The binder covers a mostly helical surface of Cmr5, a CRISPR type III-B protein from Clostridium. Nonpolar patches on this surface lie among charged and polar side chains, with loops at the edges. The binder is a nanobody that makes contact chiefly through its CDR loops. All structures and outcomes here come from computation, and none has been measured.

Target sequence: MDNKSRIIDLNRKRAITSYINLKRFLKDCNINDNNKKRMRSCCRKLPLLIKNNGLLNTLNFIKEKDNGKNEFSYLYSWIEDWLNRIEDDHGGDIIKKLVTLDNSGYYIYTKEAIQISIWYKRHAESMIAEAM

Starting binder: QVQLVESGGGLVQPGGSLRLSCAASGSIYGFQETGWYRQAPGEQRESVASMIGRTITQYADSVKGRFTISRDNAKNTVALQMNSLKPEDTAVYYCHALDIDDSGVVHYWGQGTQVTVSS

Here is the predicted structure of the unmutated complex.
């Protein structure tokens, strides 16, 4: 019973964290309109991408496109930093962490990634214009 | 509660370099953001450089290519290397950190260090 109330508090943290992260991305002077359009598209697809292809595959896909200063750099960093909070493994390499987990651990991380990705989808749809 | 203390400010000629350091009294390793703001006389405080999470850095357009932010998690320090300094960089520089806890967004600020760039 008490764990359910802490989950509700966690969902508020997901919403706040993802909002601030998207706001920072949109204010970055190195981020152009094409970067914003791709971020919106990626965020809209992210929950289903994780659900259908798995967390590890999704992270590898994002990391392959990450050049250190684009929308994929932001997205990978956001998911990695958020998931590292599960065991207070700040600064950890999330891919290395995931490959060492048993099935139950991997499932916990995957569920959490899906939960915060739903907030990224919501915020991206509201904060980033659909226009060309 | 975390306290932030800046050091490394001073007077420098145009084209010179300075390195600012920010020491944290506790771990800032898991914080959402750490970085540097500055405030020139008569102006509002503005973001200069940020580390967002572990790997993302963000710079104000006016300092891009000249300033570099870095973090030493073992020492709980954040540094700002400032090269090719211009008179326009004259300001009080503040260390900043942002955390998200059960109360929401929490901001931490240092007391500031003066940087003066003059001929």
């Amino acid at each position: 019973m008490d764990n359910k109330s802490r989950i509700i508090d966690l969902n508020r943290k997901r919403a706040i964290t993802s909002y601030i992260n998207l706001k920072r991305f949109l204010k970055d002077c190195n981020i152009n309109d094409n970067n914003k359009k791709r971020m919106r598209s990626c965020c809209r697809k992210l929950p289903l991408l994780i659900k259908n292809n798995g967390l590890l595959n999704t992270l590898n896909f994002i990391k392959e496109k990450d050049n250190g200063k684009n929308e994929f750099s932001y997205l990978y960093s956001w998911i990695e930093d958020w998931l590292n909070r599960i065991e207070d493994d700040h600064g950890g390499d999330i891919i290395k962490k995931l490959v060492t987990l048993d099935n139950s651990g991997y499932y916990i991380y995957t569920k959490e990634a899906i939960q915060i990705s739903i907030w990224y989808k919501r915020h991206a749809e509201s904060m980033i214009a659909e226009a060309m | 509660q975390v306290q932030l203390v800046e050091s490394g400010g001073g007077l420098v000629q145009p084209g010179g370099s300075l390195r600012l350091s920010c020491a944290a009294s506790g771990s800032i390793y898991g914080f959402q953001e750490t970085g540097w703001y500055r405030q020139a006389p008569g102006e509002q405080r503005e973001s200069v450089a940020s580390m967002i999470g572990r790997t993302i850095t963000q710079y104000a357009d006016s300092v891009k290519g000249r300033f570099t932010i870095s973090r030493d998690n073992a020492k709980n320090t954040v540094a700002l290397q400032m090269n090719s300094l211009k008179p326009e960089d004259t300001a009080v520089y503040y260390c900043h950190a942002l955390d998200i806890d059960d109360s929401g967004v929490v901001h931490y600020w240092g007391q500031g260090t003066q940087v003066t760039v003059s001929s």

Numbering runs sequentially along each chain, following no antibody scheme. Each design mutates the current lead, which at first is the starting binder.

## Design 1

Does binding go up, go down or stay flat with valine in place of Tyr29 and asparagine in place of Gly30?

Prediction: Far down. In the lead's CDR1, Tyr29 lies against target His90 and Gly91 and hydrogen-bonds to the His90 backbone, while the Gly30 backbone bonds to target Arg85. The mutant cannot be placed reliably, and neither mutation can be blamed alone.

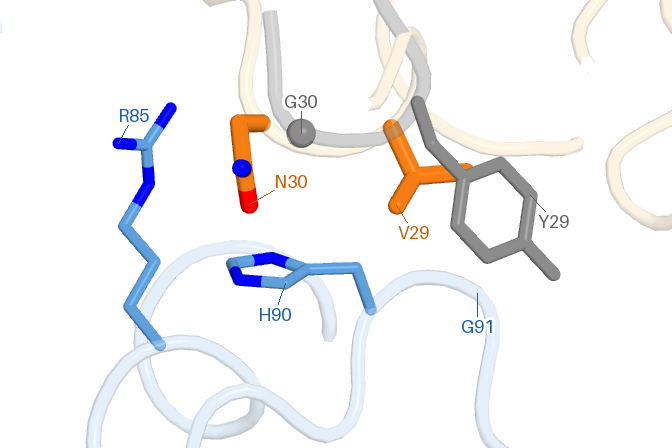
Valine in place of Tyr29 and asparagine in place of Gly30, with old side chains gray, new ones orange, and target Arg85, His90 and Gly91 blue. Each close-up shows one of several predicted models, with close polar atoms joined by dashes; the text follows the consensus of the predictions, so the two can differ.

## Design 2

Does methionine in place of Ile52 favor binding or disfavor it?

Prediction: It favors binding, and this becomes the current lead. Either side chain reaches from CDR2 to target Arg24, though flexible methionine may fit better. Elsewhere, binder Asp102 gains contact with target Ile7, and binder Arg54 loses its backbone hydrogen bond to target Asp81.

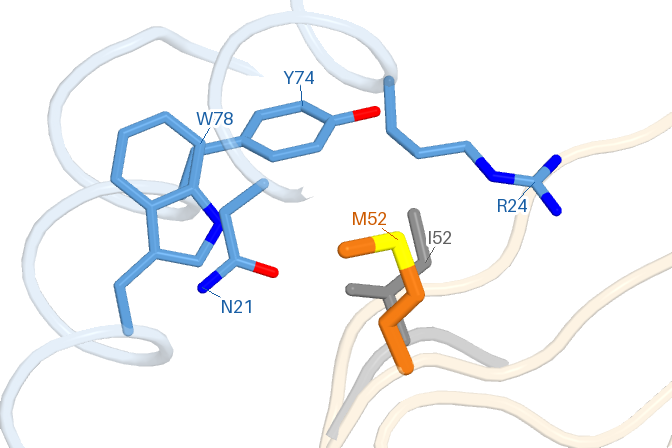
Methionine in place of Ile52, near target Asn21, Arg24, Tyr74 and Trp78.

## Design 3

Would arginine in place of Gly30 and leucine in place of Ile56 make the binder better?

Prediction: Probably not; it looks unchanged, so the lead stays. Where glycine only grazes the target's Arg85 and His90, arginine forms a backbone hydrogen bond to the first and leans on the second. In CDR2, Leu56 keeps target Tyr74 and Ser77 but leaves Ser73.

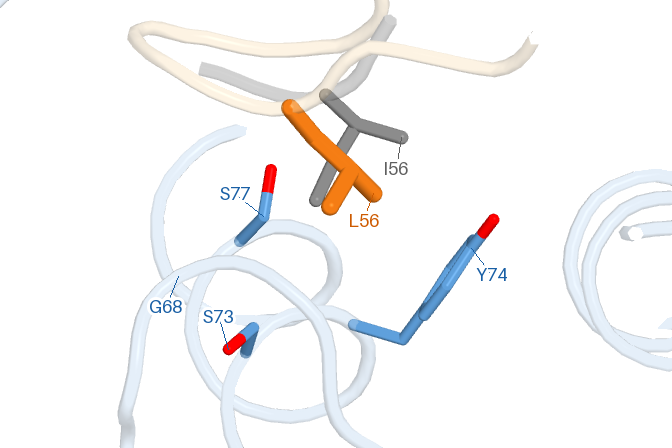
Leucine in place of Ile56, near target Ser73, Tyr74 and Ser77.

## Design 4

Would isoleucine in place of Glu33 strengthen the binder's grip?

Prediction: No, it weakens it greatly. Glu33 in CDR1 forms a salt bridge with target Arg24, which isoleucine cannot do. That loss may matter in this lead, although the mutant has no dependable structure to inspect.

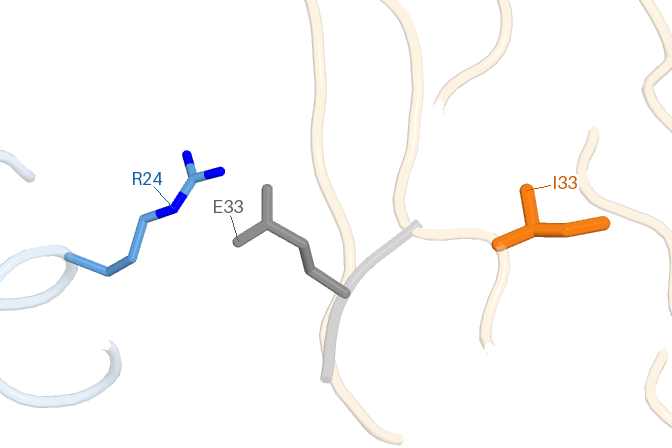
Isoleucine in place of Glu33, overlaid on the lead's pose beside target Arg24.

## Design 5

Is the version with isoleucine in place of Glu33 and glutamine in place of Met52 a better binder than the current lead?

Prediction: Yes, and both mutations carry forward. Ile33 rests against target Arg24, which gains a hydrogen bond from binder Ser50. Gln52 bonds to target Asn21, and the backbone of binder Phe31 to target Arg85. Since Ile33 fares badly with Met52, glutamine seems to allow a polar network that compensates for the lost salt bridge.

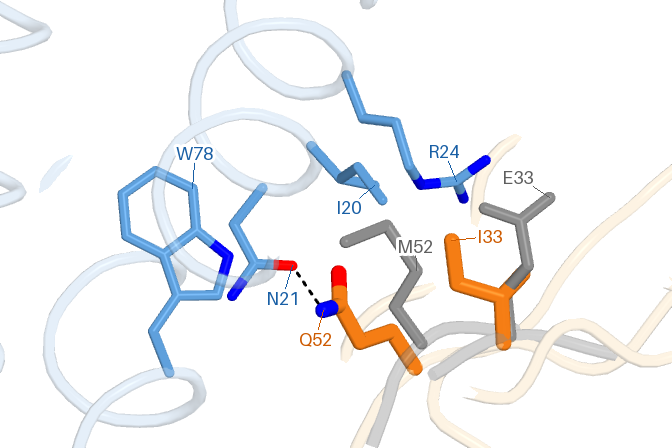
Isoleucine in place of Glu33 and glutamine in place of Met52, near target Ile20, Asn21, Arg24 and Trp78.

## Design 6

Up, down or flat: how does binding respond to leucine in place of both Gln32 and Ile56?

Prediction: Up, giving a new lead. In CDR1, Leu32 settles against target Thr17, which glutamine only brushes. Leu56 again touches target Tyr74 and Ser77 without Ser73. Nonpolar packing at position 32 is a plausible cause, but this design does not separate the mutations.

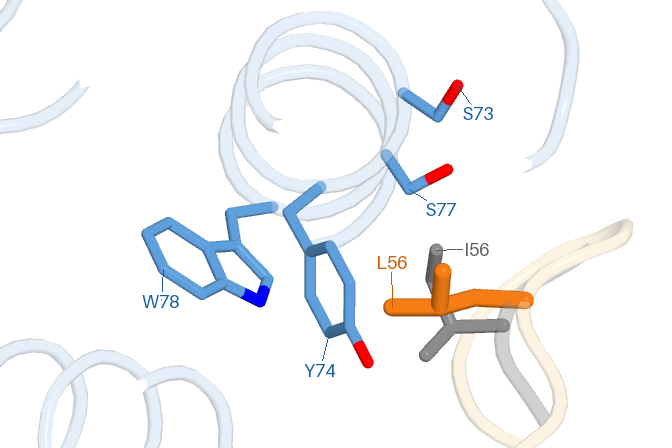
Leucine in place of Ile56, near target Ser73, Tyr74, Ser77 and Trp78.

## Design 7

Do arginine in place of Gly30 and glycine in place of Asp102 favor binding or disfavor it?

Prediction: They favor it, and both join the lead. Position 30 keeps its backbone bond to target Arg85. In CDR3, position 102 trades a salt bridge with target Lys13 and a backbone bond with Ile8 for a backbone bond to target Arg12, perhaps helped by glycine's flexibility. Binder Leu32 now reaches target Ile20 and binder Arg54 bonds to target Gly92, while binder Gln58 leaves target Asp28. The credit belongs to the pair.

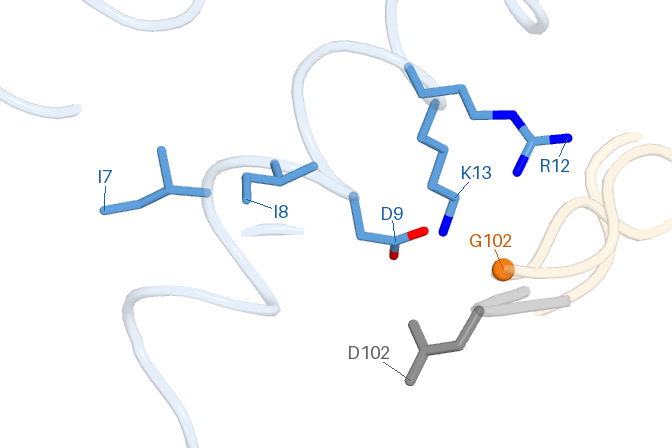
Glycine in place of Asp102, near target Ile8, Arg12 and Lys13.

## Design 8

Would histidine in place of Gln52 and leucine in place of Val105 improve the binder?

Prediction: Probably not; it looks much worse. In the lead, Gln52 bonds to target Asn21, and Val105 in CDR3 touches target Ile20. Bulkier replacements may fit poorly, but the modelled complex is too uncertain to tell.

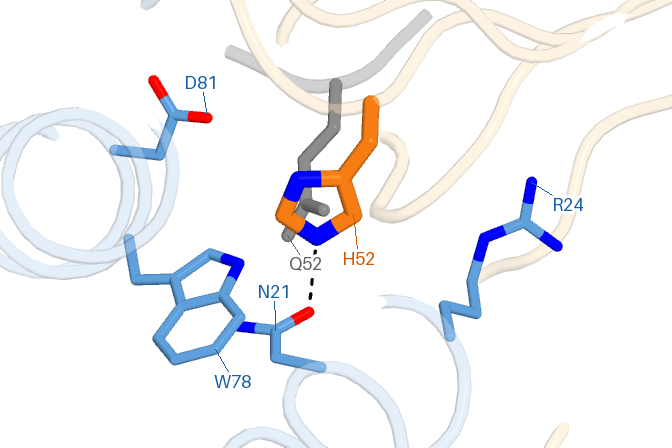
Histidine in place of Gln52, near target Asn21, Arg24, Trp78 and Asp81.

## Design 9

Would lysine in place of Arg54 tighten the grip?

Prediction: No, it loosens it. In CDR2, lysine preserves the salt bridge with target Glu80 and the bond to the Gly92 backbone, but loses packing against target Glu80 and Asp93. Arginine's broad, flat tip apparently supplies more than charge.

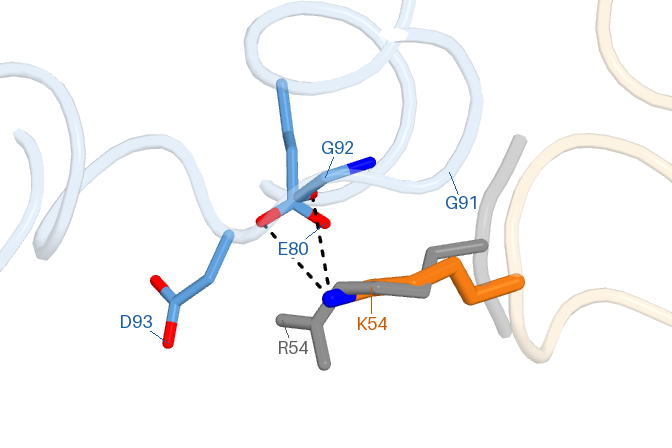
Lysine in place of Arg54, near target Glu80, Gly91, Gly92 and Asp93.

## Design 10

Does a binder with lysine in place of Thr55 and aspartate in place of Ser103 beat the current lead?

Prediction: No, they are on par, and the lead stays. Thr55 in CDR2 skims target Ser77, and Ser103 in CDR3 skims target Arg12. Neither new charge finds a lasting partner.

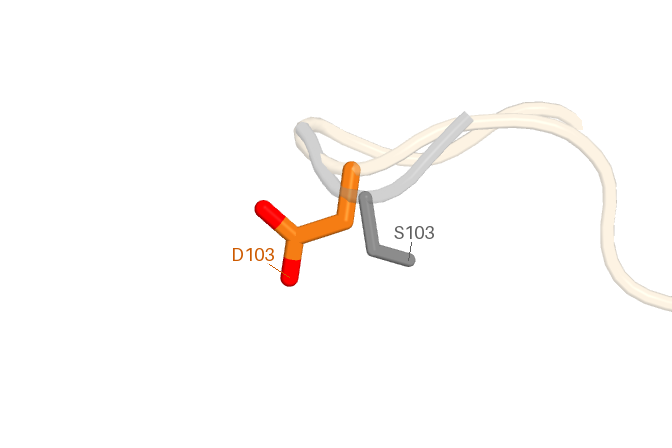
Aspartate in place of Ser103, with no target residue close enough to draw.

## Design 11

Does binding rise, fall or hold with arginine in place of Ser50 and methionine in place of Leu98?

Prediction: It falls sharply, and no trustworthy pose emerges. Ser50 in CDR2 bonds to target Arg24, so an arginine here could crowd and repel its partner. Leu98 in CDR3 hardly reaches target Ile20, but its mutation may also contribute.

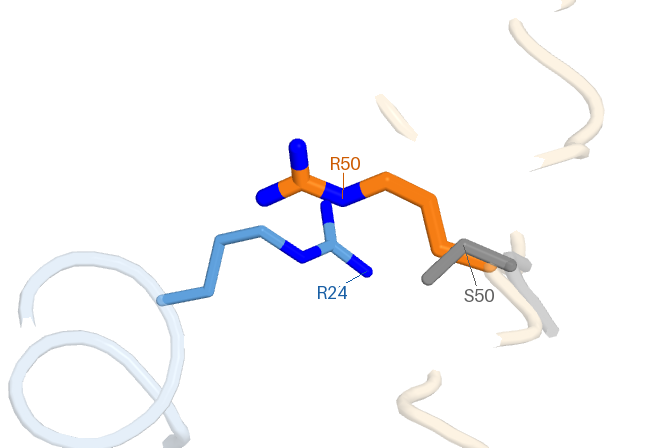
Arginine in place of Ser50, overlaid on the lead's pose beside target Arg24.

## Design 12

Does tyrosine in place of Ser27 help binding or hinder it?

Prediction: Neither, it seems, so serine stays. This CDR1 position sits at the fringe of the interface near target His90, and the larger ring makes no consistent contact.

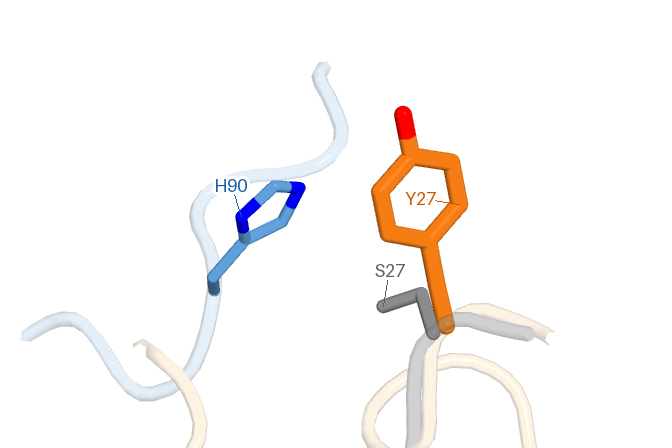
Tyrosine in place of Ser27, near target His90.

## Design 13

Would histidine in place of Tyr29 and phenylalanine in place of Leu98 make a better binder?

Prediction: Probably not; it looks far worse. His29 still meets target His90, now joined by binder Arg30. Phe98 reaches target Ile20, but binder Leu32 loses that contact, and binder Arg54 loses its bond to target Gly92. Phenylalanine may displace Leu32, though either mutation could be responsible.

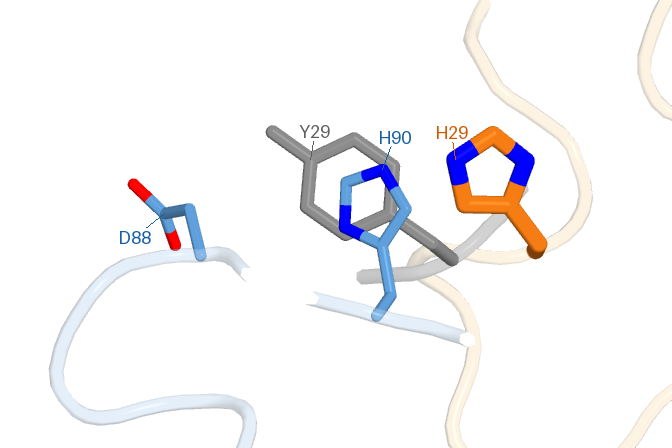
Histidine in place of Tyr29, near target Asp88 and His90.

## Design 14

Would serine in place of Leu32 strengthen the hold on the target?

Prediction: No, it weakens it greatly. Small, polar serine gives up the packing against target Thr17 and Ile20, and neighboring binder Phe31 loses its backbone bond to target Arg85. Leucine probably both covers this patch and steadies CDR1.

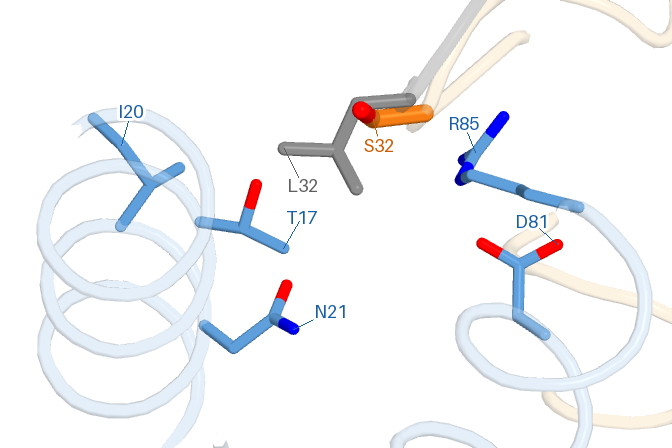
Serine in place of Leu32, near target Thr17, Ile20 and Arg85.

## Design 15

With asparagine in place of Leu32 and isoleucine in place of Val105, is the binder better than the current lead?

Prediction: No, it is poorer. Asparagine loses the same packing and neighboring backbone bond as serine. Ile105 adds target Ile16 to its contact with Ile20. Either that or asparagine's greater size could explain the milder decline.

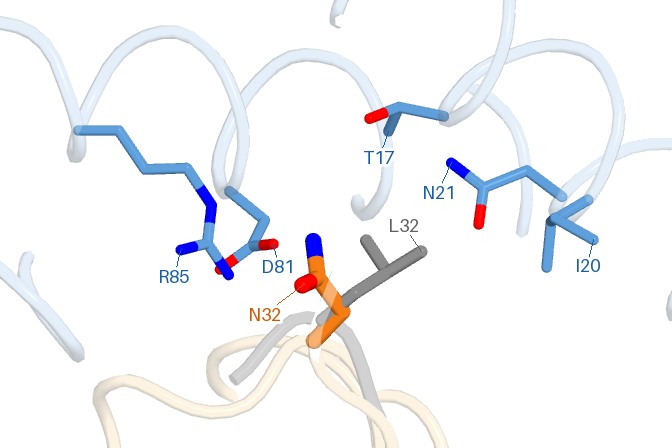
Asparagine in place of Leu32, near target Thr17, Ile20 and Arg85.

## Design 16

Is binding up, down or flat with lysine in place of Arg54 and leucine in place of Ile100?

Prediction: Far down, despite some new contacts elsewhere. Lys54 again sheds packing. In CDR3, Leu100 keeps target Ile16 but exchanges Thr17 and Ile20 for Lys13. Lysine alone costs less, suggesting that isoleucine's branching suits this helix better.

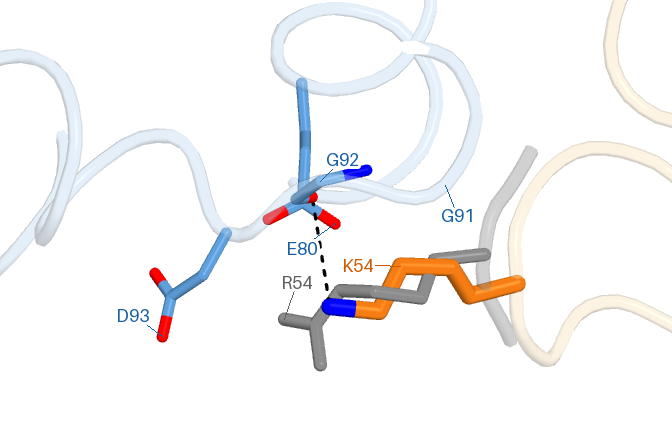
Lysine in place of Arg54, beside target Glu80, Gly91, Gly92 and Asp93.

## Design 17

Do tyrosine in place of Ser50 and alanine in place of Leu56 favor binding or disfavor it?

Prediction: They strongly disfavor it. Tyrosine may be too large beside target Arg24, and alanine too short to cover target Tyr74 and Ser77. Without a reliable pose, both ideas remain conjecture.

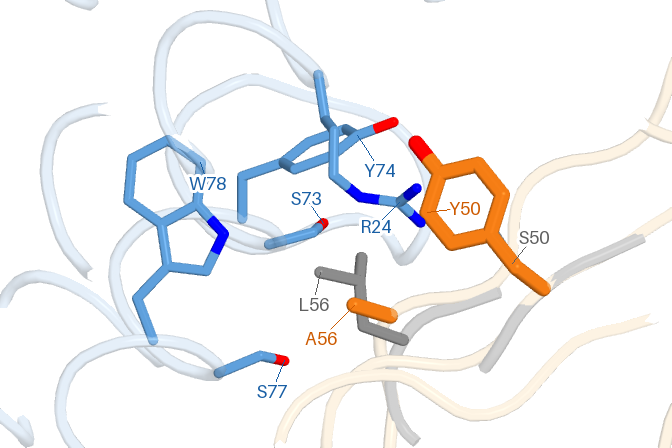
Tyrosine in place of Ser50 and alanine in place of Leu56, overlaid on the lead's pose near target Arg24, Tyr74 and Ser77.

## What the target wants

Design 7 is the best overall, with a confidently modelled interface and far better predicted binding than the start. It carries the new residues Arg30, Leu32, Ile33, Gln52, Leu56 and Gly102.

Final binder: QVQLVESGGGLVQPGGSLRLSCAASGSIYRFLITGWYRQAPGEQRESVASMQGRTLTQYADSVKGRFTISRDNAKNTVALQMNSLKPEDTAVYYCHALDIDGSGVVHYWGQGTQVTVSS

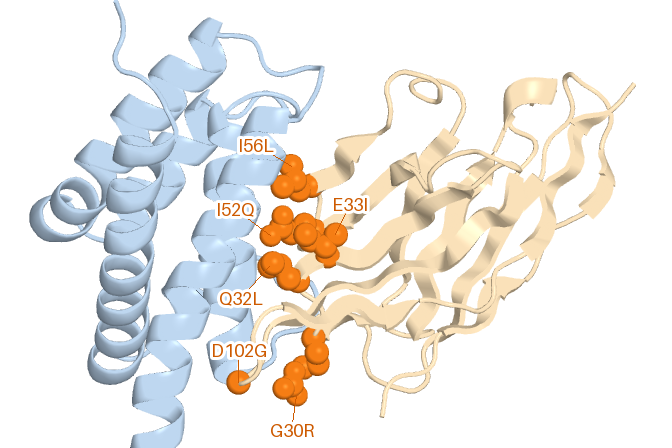
The final complex, with the target pale blue, the binder pale orange and the side chains that differ from the start as orange spheres.

The predictions favor nonpolar cover for the target helix bearing Ile16, Thr17 and Ile20, supplied by binder Leu32, Ile100 and Val105. Around target Arg24 and Asn21, they favor a combination in the binder: nonpolar Ile33, with small Ser50 and the amide of Gln52 providing hydrogen bonds. Binder Arg54 suits target Glu80 and the nearby loop, leucine or isoleucine at 56 suits target Tyr74 and Ser77, and binder Tyr29 covers target His90. The binder's backbone also contributes, at positions 30, 31 and 102.

The predictions argue against small polar residues at 32, lysine at 54, and isoleucine at 33 while methionine occupies 52. Bulky residues at 50 and replacements at 29, 98 or 100 also look risky, though that evidence comes from paired mutations. The substitutions tried at the fringe positions 27, 55 and 103 bring no predicted gain.